A tryptophan on a loop, next to strands bearing several arginines, is the most distinctive residue of this site on a DUF3558 domain-containing protein from Streptomyces. The binder is a three-helix miniprotein of 76 residues. Every structure here is a model, and every binding outcome is a prediction drawn from those models, not a measurement.

Target sequence: MISDPELDGAGETRPAQPAARTEESPPRGREAAGAGARRPWLWALVGAALASAVWAGGLYALGDRLAAPQLSYRATENLCQDFEARALSRIAGDLHRYRPANRQSDHPAVRRAFCTLQNGESVSTLTVRAQVDLHRKTDPGPEFDVPSAWSPAEAGAGRTEEVRGLGERALLLVGPRDTSVELKVLHGGAVFTVQADGIGGEPNTPADTAALRAAMIEDGRALLAALKK

Starting binder: SLYEWKKERLIQKFYITLKTIWQTADELGGIDEETKEDFRGAIEDFKEDLKKEGIKMSEEEIEELFRRFMEEMAAR

Here is the predicted structure of the unmutated complex.
């Protein structure tokens, strides 16, 4: 008789041996469960602290991107009057005589003004486009480096250089054939874009391109000054 | 030839003008009535340039150039 005194091995030769071997389970499970159960609220506090830190970190990282941008430049109803284009006119002749095209839009998030100028030459011409975007809600800085679909440097085909001393950041983009140049200027919520395209499809000489670049920078600087509050 | 050289340059001037109008319309969110008037003005200017340079081009040819431009822009 393995009998009952020995933990009832006889009557409990049943699977109880496997179940009785759960002896291992009760003491161990009880210890493990007891330890874990005794401090569950500490894990809740740790989780809350970590979640709060993640939220605070996320809000801090996004905070500057959600702030309304600063605007140091006035809106205009006729950008073609404010864009004098004196330096470009010295290269191409009077840019204000050939049907200046003035457009604008005023959305709650951004005020846009457009001007297109073209000299009066039939077969030899410079087309100049100016655009001023005054962003009221979203900072344009993070996307300033991204060439537009209309940039001469679109798809990486041209050259880009930084221009110092003009707004907060300024980029000069030159197309692969040196026939088009874009000046892009960032200052707070304001983005200024001046594009010049030479007509005729022939590449400019290095001297012509250098003159065009210098004129673009000079006229860009004058435009910022003309619109400065 | 000089004639063909002039014609090519006027066509390129026309296309650059059309592109600037299209770019502005794209930035404004679409083609409105003012944009359509700008296109009409560009076509009138092109006709005047052709006349000044003695280049003959039919209305059908000019319409074909404009249609090709519009197709090219729609494909972008």
């Amino acid at each position: 008789m393995i009998s009952d005194p020995e933990l009832d091995g006889a009557g409990e030769t049943r699977p109880a041996q496997p179940a009785a071997r759960t002896e291992e389970s009760p003491p161990r499970g009880r210890e493990a469960a007891g330890a874990g159960a005794r401090r569950p609220w500490l894990w809740a506090l740790v989780g809350a602290a970590l979640a709060s830190a993640v939220w605070a970190g996320g809000l801090y990282a996004l905070g500057d991107r959600l702030a309304a941008p600063q605007l140091s430049y006035r809106a205009t109803e006729n950008l073609c009057q404010d864009f004098e284009a004196r330096a470009l006119s010295r290269i191409a002749g009077d840019l204000h005589r050939y049907r200046p095209a003035n457009r604008q839009s005023d959305h709650p998030a951004v005020r846009r003004a457009f001007c297109t100028l073209q000299n009066g030459e039939s077969v030899s011409t410079l087309t100049v486009r100016a655009q001023v975007d005054l962003h009221r809600k979203t900072d344009p800085g993070p996307e300033f480096d991204v060439p537009s679909a209309w940039s001469p440097a679109e798809a990486g085909a041209g050259r880009t250089e930084e221009v110092r001393g003009l707004g907060e950041r300024a980029l000069l983009l030159v197309g692969p054939r040196d026939t088009s140049v874009e000046l892009k200027v960032l200052h707070g919520g304001a983005v200024f874009t001046v594009q010049a395209d030479g007509i005729g499809g022939e590449p400019n000489t290095p001297a012509d391109t250098a003159a065009l670049r210098a004129a673009m920078i000079e006229d860009g600087r004058a435009l910022l000054a003309a619109l400065k509050k | 030839s000089l004639y063909e050289w002039k014609k090519e340059r006027l066509i390129q001037k026309f296309y650059i003008t059309l592109k600037t109008i299209w770019q502005t319309a794209d930035e404004l969110g679409g083609i409105d009535e003012e944009t359509k008037e700008d296109f009409r003005g560009a076509i009138e200017d092109f006709k005047e340039d052709l006349k000044k340079e003695g280049i003959k081009m039919s209305e059908e040819e000019i319409e074909e150039l404009f249609r090709r431009f519009m197709e090219e822009m729609a494909a972008r």

Residues numbered above 76 belong to the target, and all mutations are in the binder. The binder's first helix runs from the target's V123 loop, across the strands, to that tryptophan, W150. Acidic residues in its second helix and the preceding loop face target R99 and R103. Each trial mutates the parent sequence, meaning the best design so far.

The first trial is K13→L + Q23→W + D26→W + E34→Q, and predicted binding gets much worse. In the first helix, K13 loses its hydrogen bond to the backbone of target E121, Q23 its bond to Q195, and D26 its bond to W150. In the second, Q34 still touches R103 but cannot form a salt bridge. Hydrophobic replacements probably compensate poorly for these polar links, though no one mutation can be blamed.

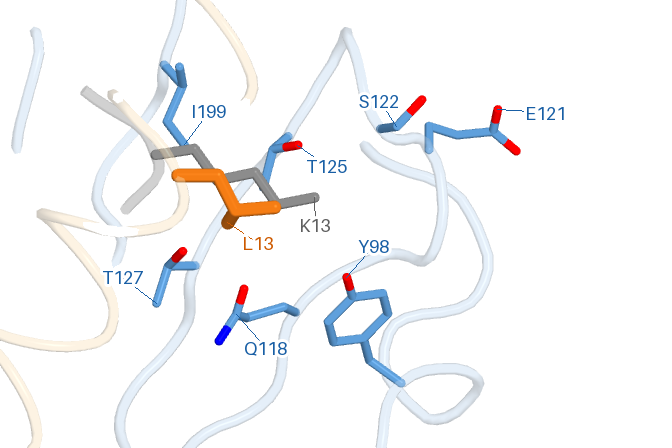
K13→L near target Q118, E121, T125 and I199, with the old side chain gray, the new one orange and target residues blue. Here and below, any dashes link polar atoms that lie close in one sampled model; the description keeps to bonds found in a majority of the models.

The L10→M + L28→T variant is expected to be far less able to bind the target. The mutations lie toward opposite ends of the first helix. L10 rests against target S122 and V123, which methionine only grazes. T28 keeps the contacts with S105 and F114, although threonine is smaller and less suited to a helix. These modest changes do not fully explain so large a drop.

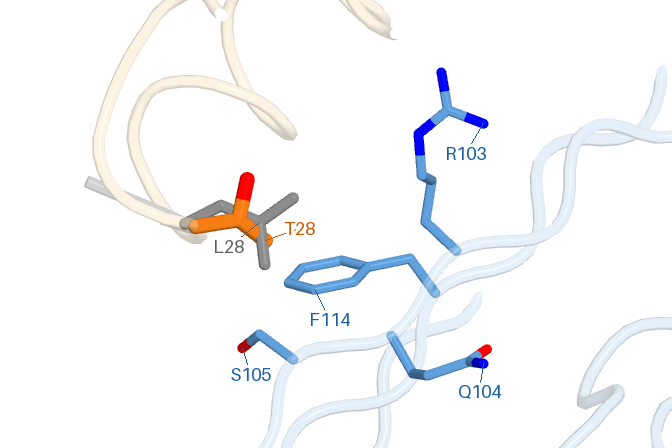
L28→T beside target R103, S105 and F114.

K19→R + Q23→G + D49→H + R76→M sharply weakens predicted binding. R19 trades contact with target W150 for a salt bridge to D197, and H49 settles against Y98. Glycine, however, removes the side chain that lay against R129 and W150 and bonded to Q195. At the binder's tail, M76 loses the hydrogen bond to the A149 backbone. The losses around W150 plausibly outweigh the gains.

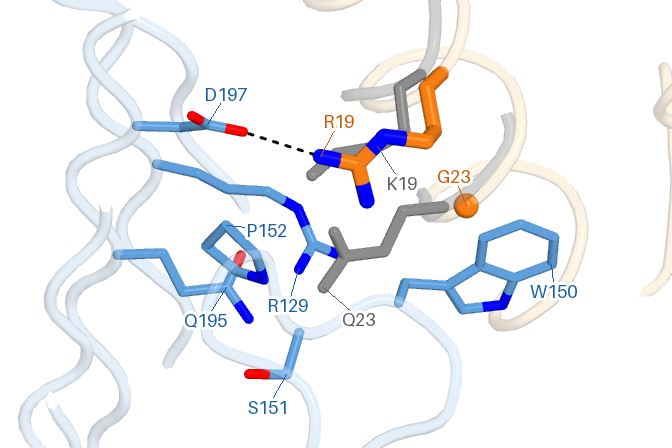
Q23→G and K19→R among target R129, W150, Q195 and D197.

In terms of modeled binding, K6→E + W22→Y + D32→S + D49→E is a step backward from the parent sequence. Y22 preserves an aromatic contact with target W150, and position 49 remains marginal. But E6 lets go of V123, neighboring L10 loses S122 and V123, and S32 gives up the binder loop's salt bridge to R103. Loosening at both ends may account for the decline.

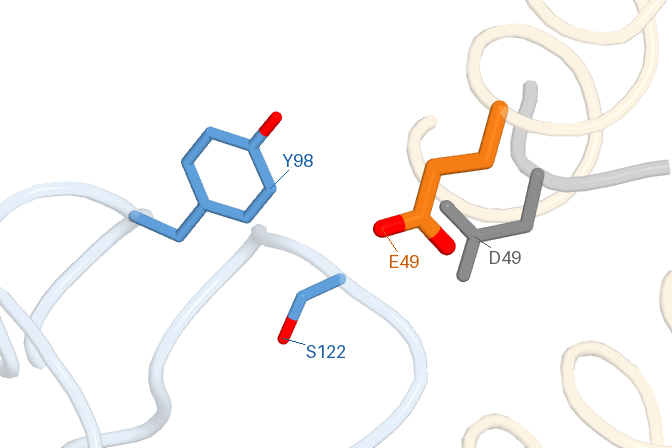
D49→E near target Y98 and S122.

E27→A + D38→N likely favors complex formation. A27 still touches target F114 but surrenders the salt bridge to R112, while N38, in the second helix, loses the one to R103. The contacts do not explain this gain. Alanine favors helices, and R103 has other acidic partners in D32 and E34, so both bridges may simply be dispensable. This variant becomes the parent sequence.

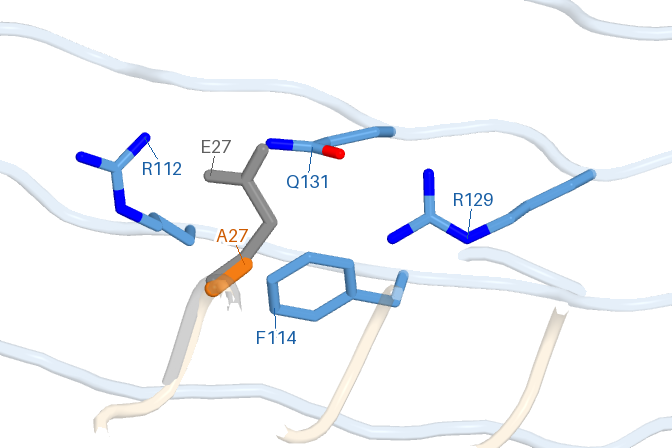
E27→A facing target R112 and F114.

With K13→Q + A27→E + L28→F + D49→E installed, the binder is predicted to be greatly inferior. It cannot be placed reliably on the target, so only the old contacts can guide us. K13 bonds to the backbone of target E121, and L28 sits among R103, S105 and F114. Glutamine may reach that backbone poorly, and phenylalanine may crowd its neighbors. The variant also restores E27 and lengthens the side chain touching S122.

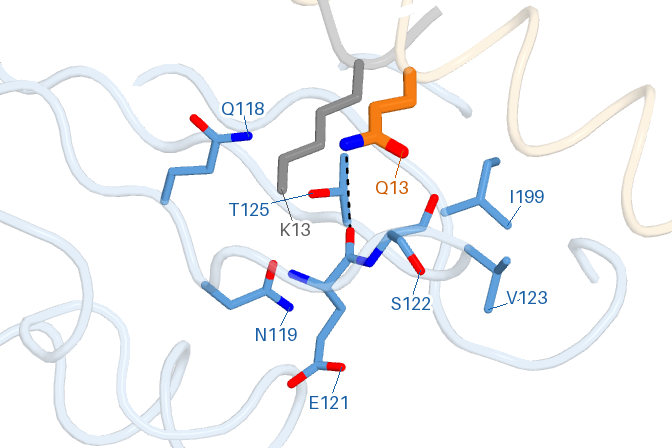
K13→Q beside target E121, S122, T125 and I199.

When it comes to W5→Y + K13→L + L28→E, predicted binding gets much worse, and the docking is again uncertain. Tyrosine offers target V123 a smaller ring, leucine cannot donate the side-chain hydrogen bond that K13 makes to E121, and glutamate puts a charge where L28 meets F114. Any of these could contribute.

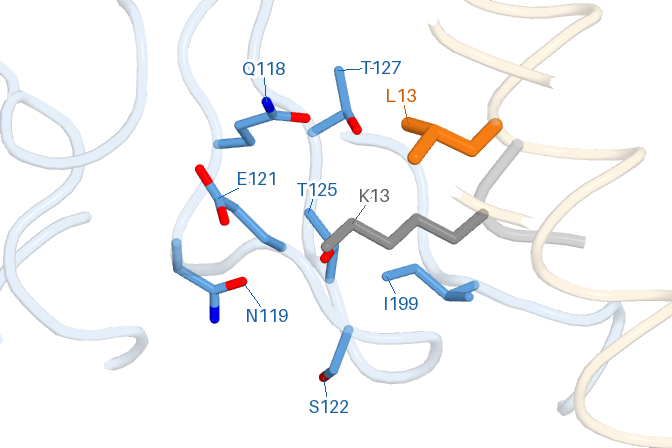
K13→L near target E121, S122, T125 and I199.

The K13→E + Q23→I + D26→V + E53→H variant is expected to be much less able to bind, and has no dependable bound arrangement. Glutamate at 13 cannot donate to a backbone carbonyl, and isoleucine at 23 cannot bond to target Q195. The second helix also loses E53, which hydrogen-bonds to S122. D26 only brushes W150 in the parent sequence, so less direct contact is at stake there.

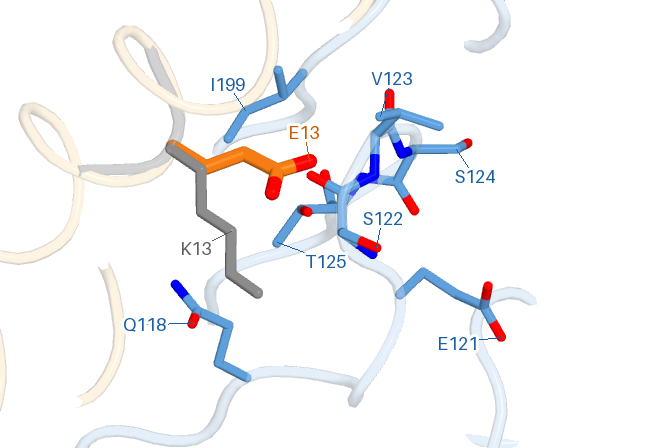
K13→E near target E121, S122 and T125, with the variant laid onto the earlier design's pose.

Q23→V + D26→R + D32→N + E53→K greatly weakens predicted binding, leaving the binder's position unresolved. Valine lacks the reach and the amide that Q23 uses among target R129, W150 and Q195. Asparagine removes the charge that pairs with R103, and lysine replaces the carboxylate beside S122. Losing three acids while adding two bases may also suit this arginine-rich surface poorly.

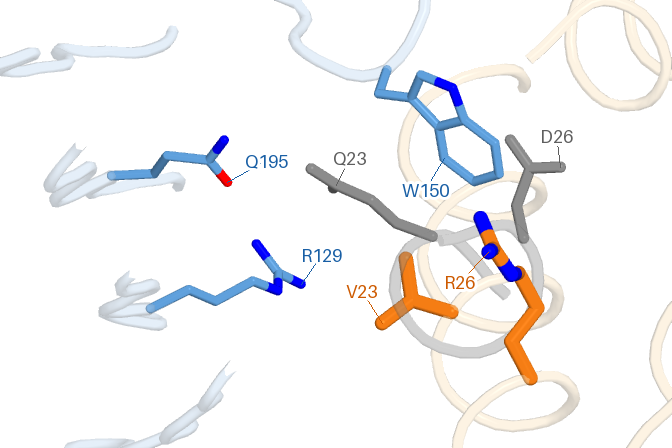
Q23→V and D26→R beside target R129, W150 and Q195.

For predicted binding, Q23→A + T35→S is a long step backward from the parent sequence. S35 keeps the hydrogen bond to target R103, although binder T24 loses touch with that arginine. A23 still meets W150 but reaches neither R129 nor Q195. Since alanine is comfortable in a helix, the missing glutamine contacts are the likeliest cause, even if a cost from S35 cannot be excluded.

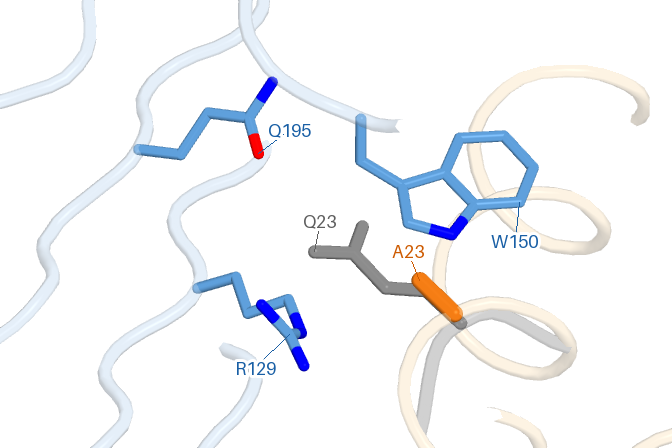
Q23→A facing target R129, W150 and Q195.

L10→A + K13→L + D32→Q + N38→Q likely disfavors complex formation strongly, and no trustworthy placement emerges. The first pair removes the leucine against target S122 and the lysine bonded to E121, which may loosen the hold on that loop. Glutamine at 32 cannot preserve the salt bridge to R103, whereas N38 has little contact to lose.

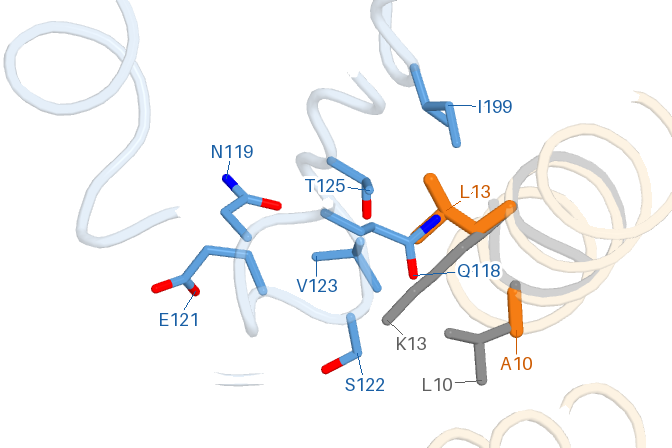
K13→L and L10→A beside target E121, S122 and V123, with the variant laid onto the earlier design's pose.

With R9→I + L28→Y + E53→A installed, the binder is predicted to be far inferior, with no clear way of docking. In the parent sequence, R9 lies across target V123, I199 and G200, and E53 bonds to S122. Neither replacement has a polar tip. Tyrosine adds bulk beside F114, and since smaller, charged and aromatic residues at 28 all appear in poorer variants, leucine may fit particularly well there.

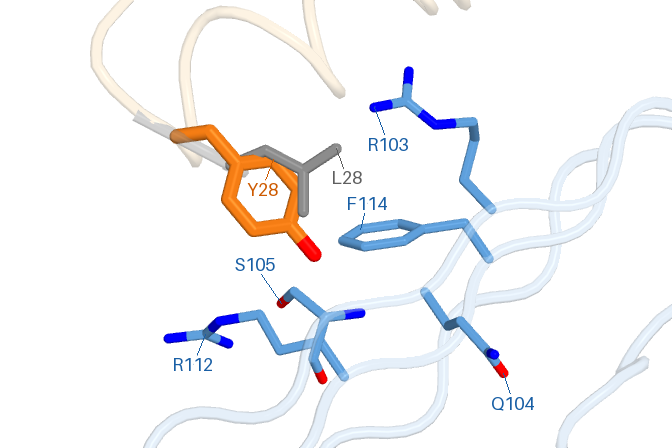
L28→Y near target R103, S105 and F114, with the variant laid onto the earlier design's pose.

As for T24→F + N38→W, modeled binding gets much worse. Both rings find partners: F24 meets target R112, F114 and Q131, while W38 meets R103, Q104, S105 and F114. But the hydrogen bond from T24 to R129 disappears and the binder shifts, separating K13 from E121 and I16 from I199. The added bulk seems to gain local contact at the expense of the overall fit.

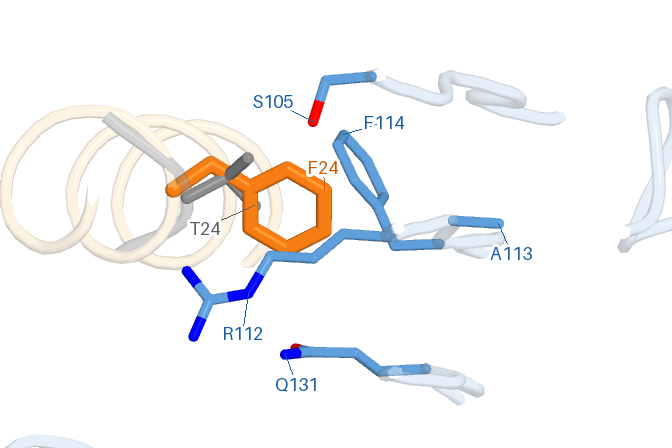
T24→F near target R112, F114 and Q131, with the old binder laid onto the new pose.

The K19→P + D32→N + E53→D + M73→S variant is expected to be far less able to bind, and its placement is unreliable. Proline probably distorts the first helix, besides removing a side chain that touches target W150 and pairs with D197. Serine shrinks the third helix's contact with W150, N32 lacks the charge for R103, and the shorter D53 may fall short of S122.

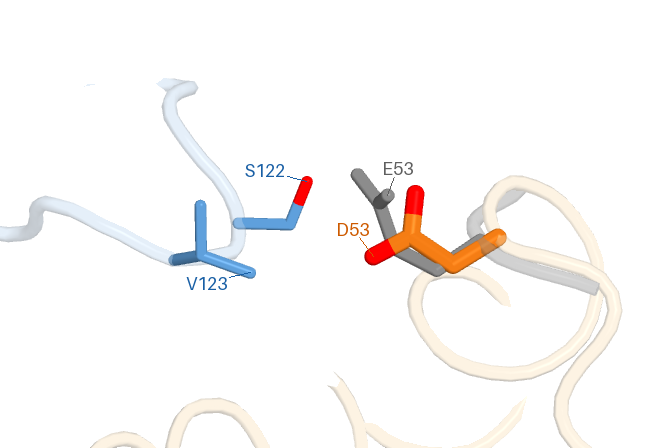
E53→D beside target S122 and V123, with the variant laid onto the earlier design's pose.

K19→R + T20→V + E48→K improves predicted binding. R19 keeps the lysine's contact with target W150 and its salt bridge to D197. V20 is close to threonine in shape, with a methyl replacing the hydroxyl, and extends its contact from T116 to T127 and R129. K48 brings a positive charge near R99, which would not be expected to help. Better packing at 20 is a plausible but unisolated explanation, and all three mutations enter the parent sequence.

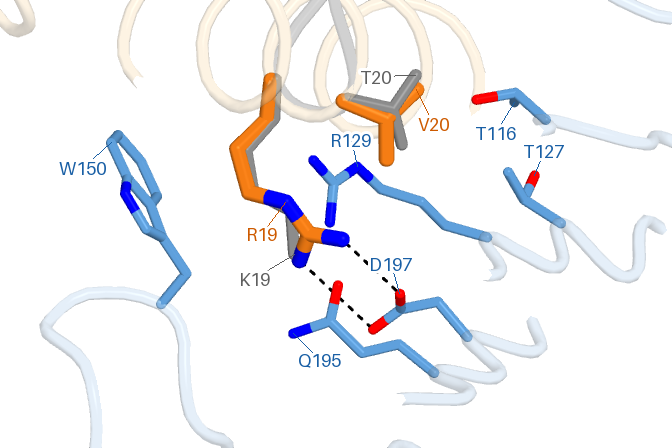
T20→V and K19→R among target T116, T127, R129, W150 and D197.

In the model, Q12→K + K13→L + V20→D + I31→V is a large step backward for binding. K12 and L13 both rest against target I199, but the hydrogen bond to E121 is gone. D20 loses T116 and T127 and brings its negative charge close to D197, a likely repulsion where valine was neutral. Position 31, in the binder's loop, makes no lasting contact in either form.

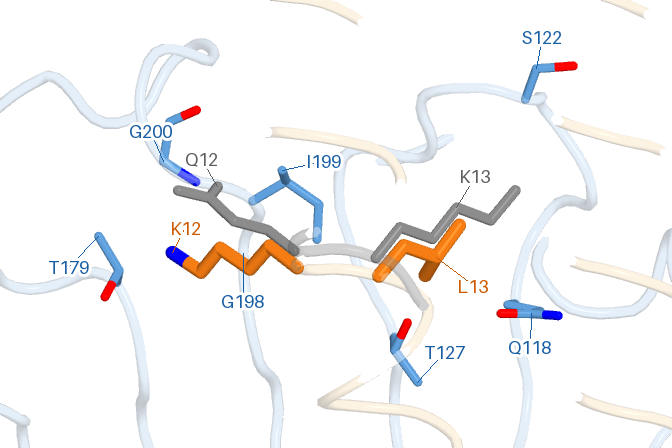
K13→L and Q12→K near target Q118, S122 and I199.

R9→Q + T17→L + A42→V + M70→S likely favors complex formation. Q9 stays against target V123, trades G200 for I199, and adds a hydrogen bond to the S124 backbone, which the isoleucine side chain tried earlier could not make. L17 replaces a hydrogen bond to Q118 with nonpolar contact, and binder D26 regains its bond to W150. V42 and S70 do not steadily touch the target, so any effect is presumably indirect. Credit cannot be divided, and all four are carried forward.

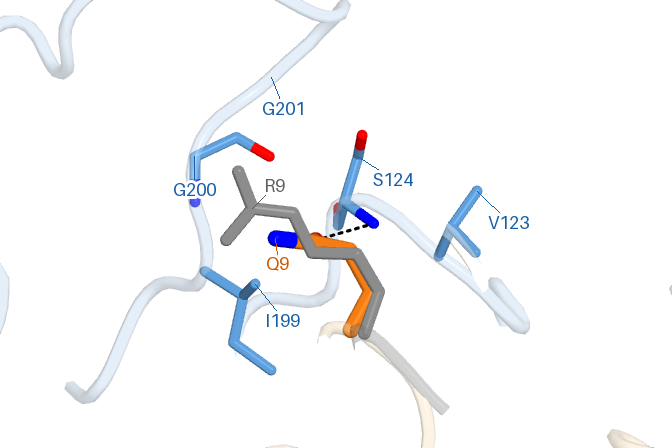
R9→Q beside target V123, S124, I199 and G200.

With L2→V + Q23→G installed, the binder is predicted to be markedly inferior. Position 2 has no stable target contact either way, so suspicion falls on the glycine, which scarcely reaches target R129 or W150 and cannot bond to Q195. The damage spreads along the helix: Q9 loses its bond to S124, L17 leaves Q118, and R19 loses its salt bridge to D197. Glycine's flexibility may compound the loss of the side chain.

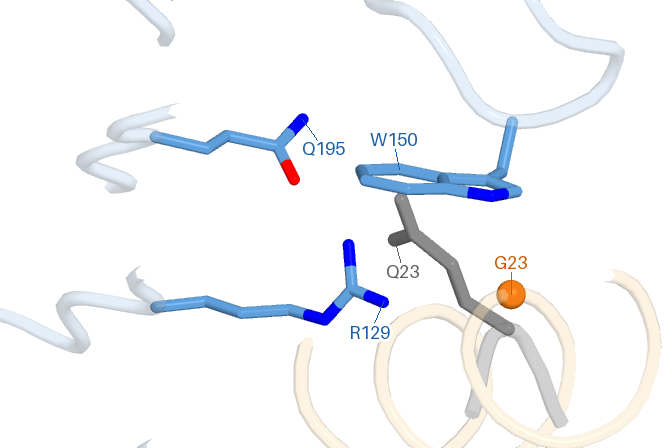
Q23→G facing target R129, W150 and Q195.

The best design overall therefore carries R9→Q + T17→L + K19→R + T20→V + E27→A + D38→N + A42→V + E48→K + M70→S. It is predicted to bind far better than the starting binder, with a confidently modeled interface.

Final binder: SLYEWKKEQLIQKFYILLRVIWQTADALGGIDEETKENFRGVIEDFKKDLKKEGIKMSEEEIEELFRRFSEEMAAR

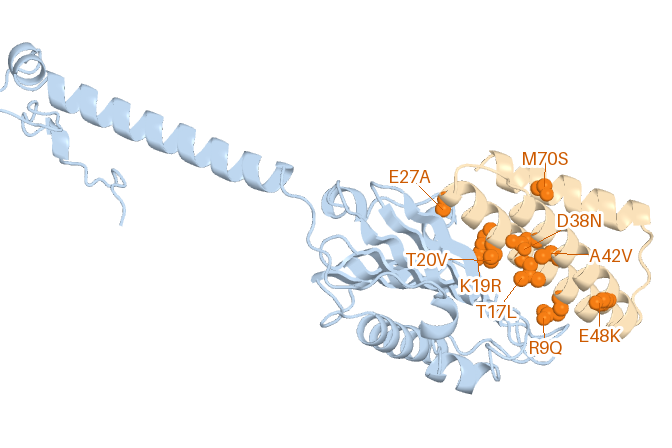
The final complex, with the target pale blue, the binder pale orange and side chains that differ from the start as orange spheres.

The predictions favor a first helix that holds polar anchors at fixed places, with moderately sized nonpolar residues between them. The best-supported anchor is binder Q23, which meets target R129, W150 and Q195; every variant replacing it fares much worse. The same is true of K13, bonded to the E121 backbone, although it is always changed alongside other residues. Glutamine at 9, a small hydroxyl-bearing residue at 24 and a basic residue at 19 supply further links to target S124, R129 and D197.

For packing, the favored design places binder W5 and L10 against the target's S122–V123 loop, I16, L17 and V20 over the strands, and A27 and L28 against F114. W22, D26, M73 and R76 gather around target W150. Acids at binder positions 32 and 34 pair with target R103, D45 pairs with R99, and E53 bonds to S122, while the acids at 27 and 38 appear unnecessary.

The models argue against glycine or proline in the middle of the first helix, an acid at 20 near target D197, and large aromatic rings at 24, 28 or 38. Above all, they discourage trading the polar side chains at 13 and 23 for hydrophobic ones.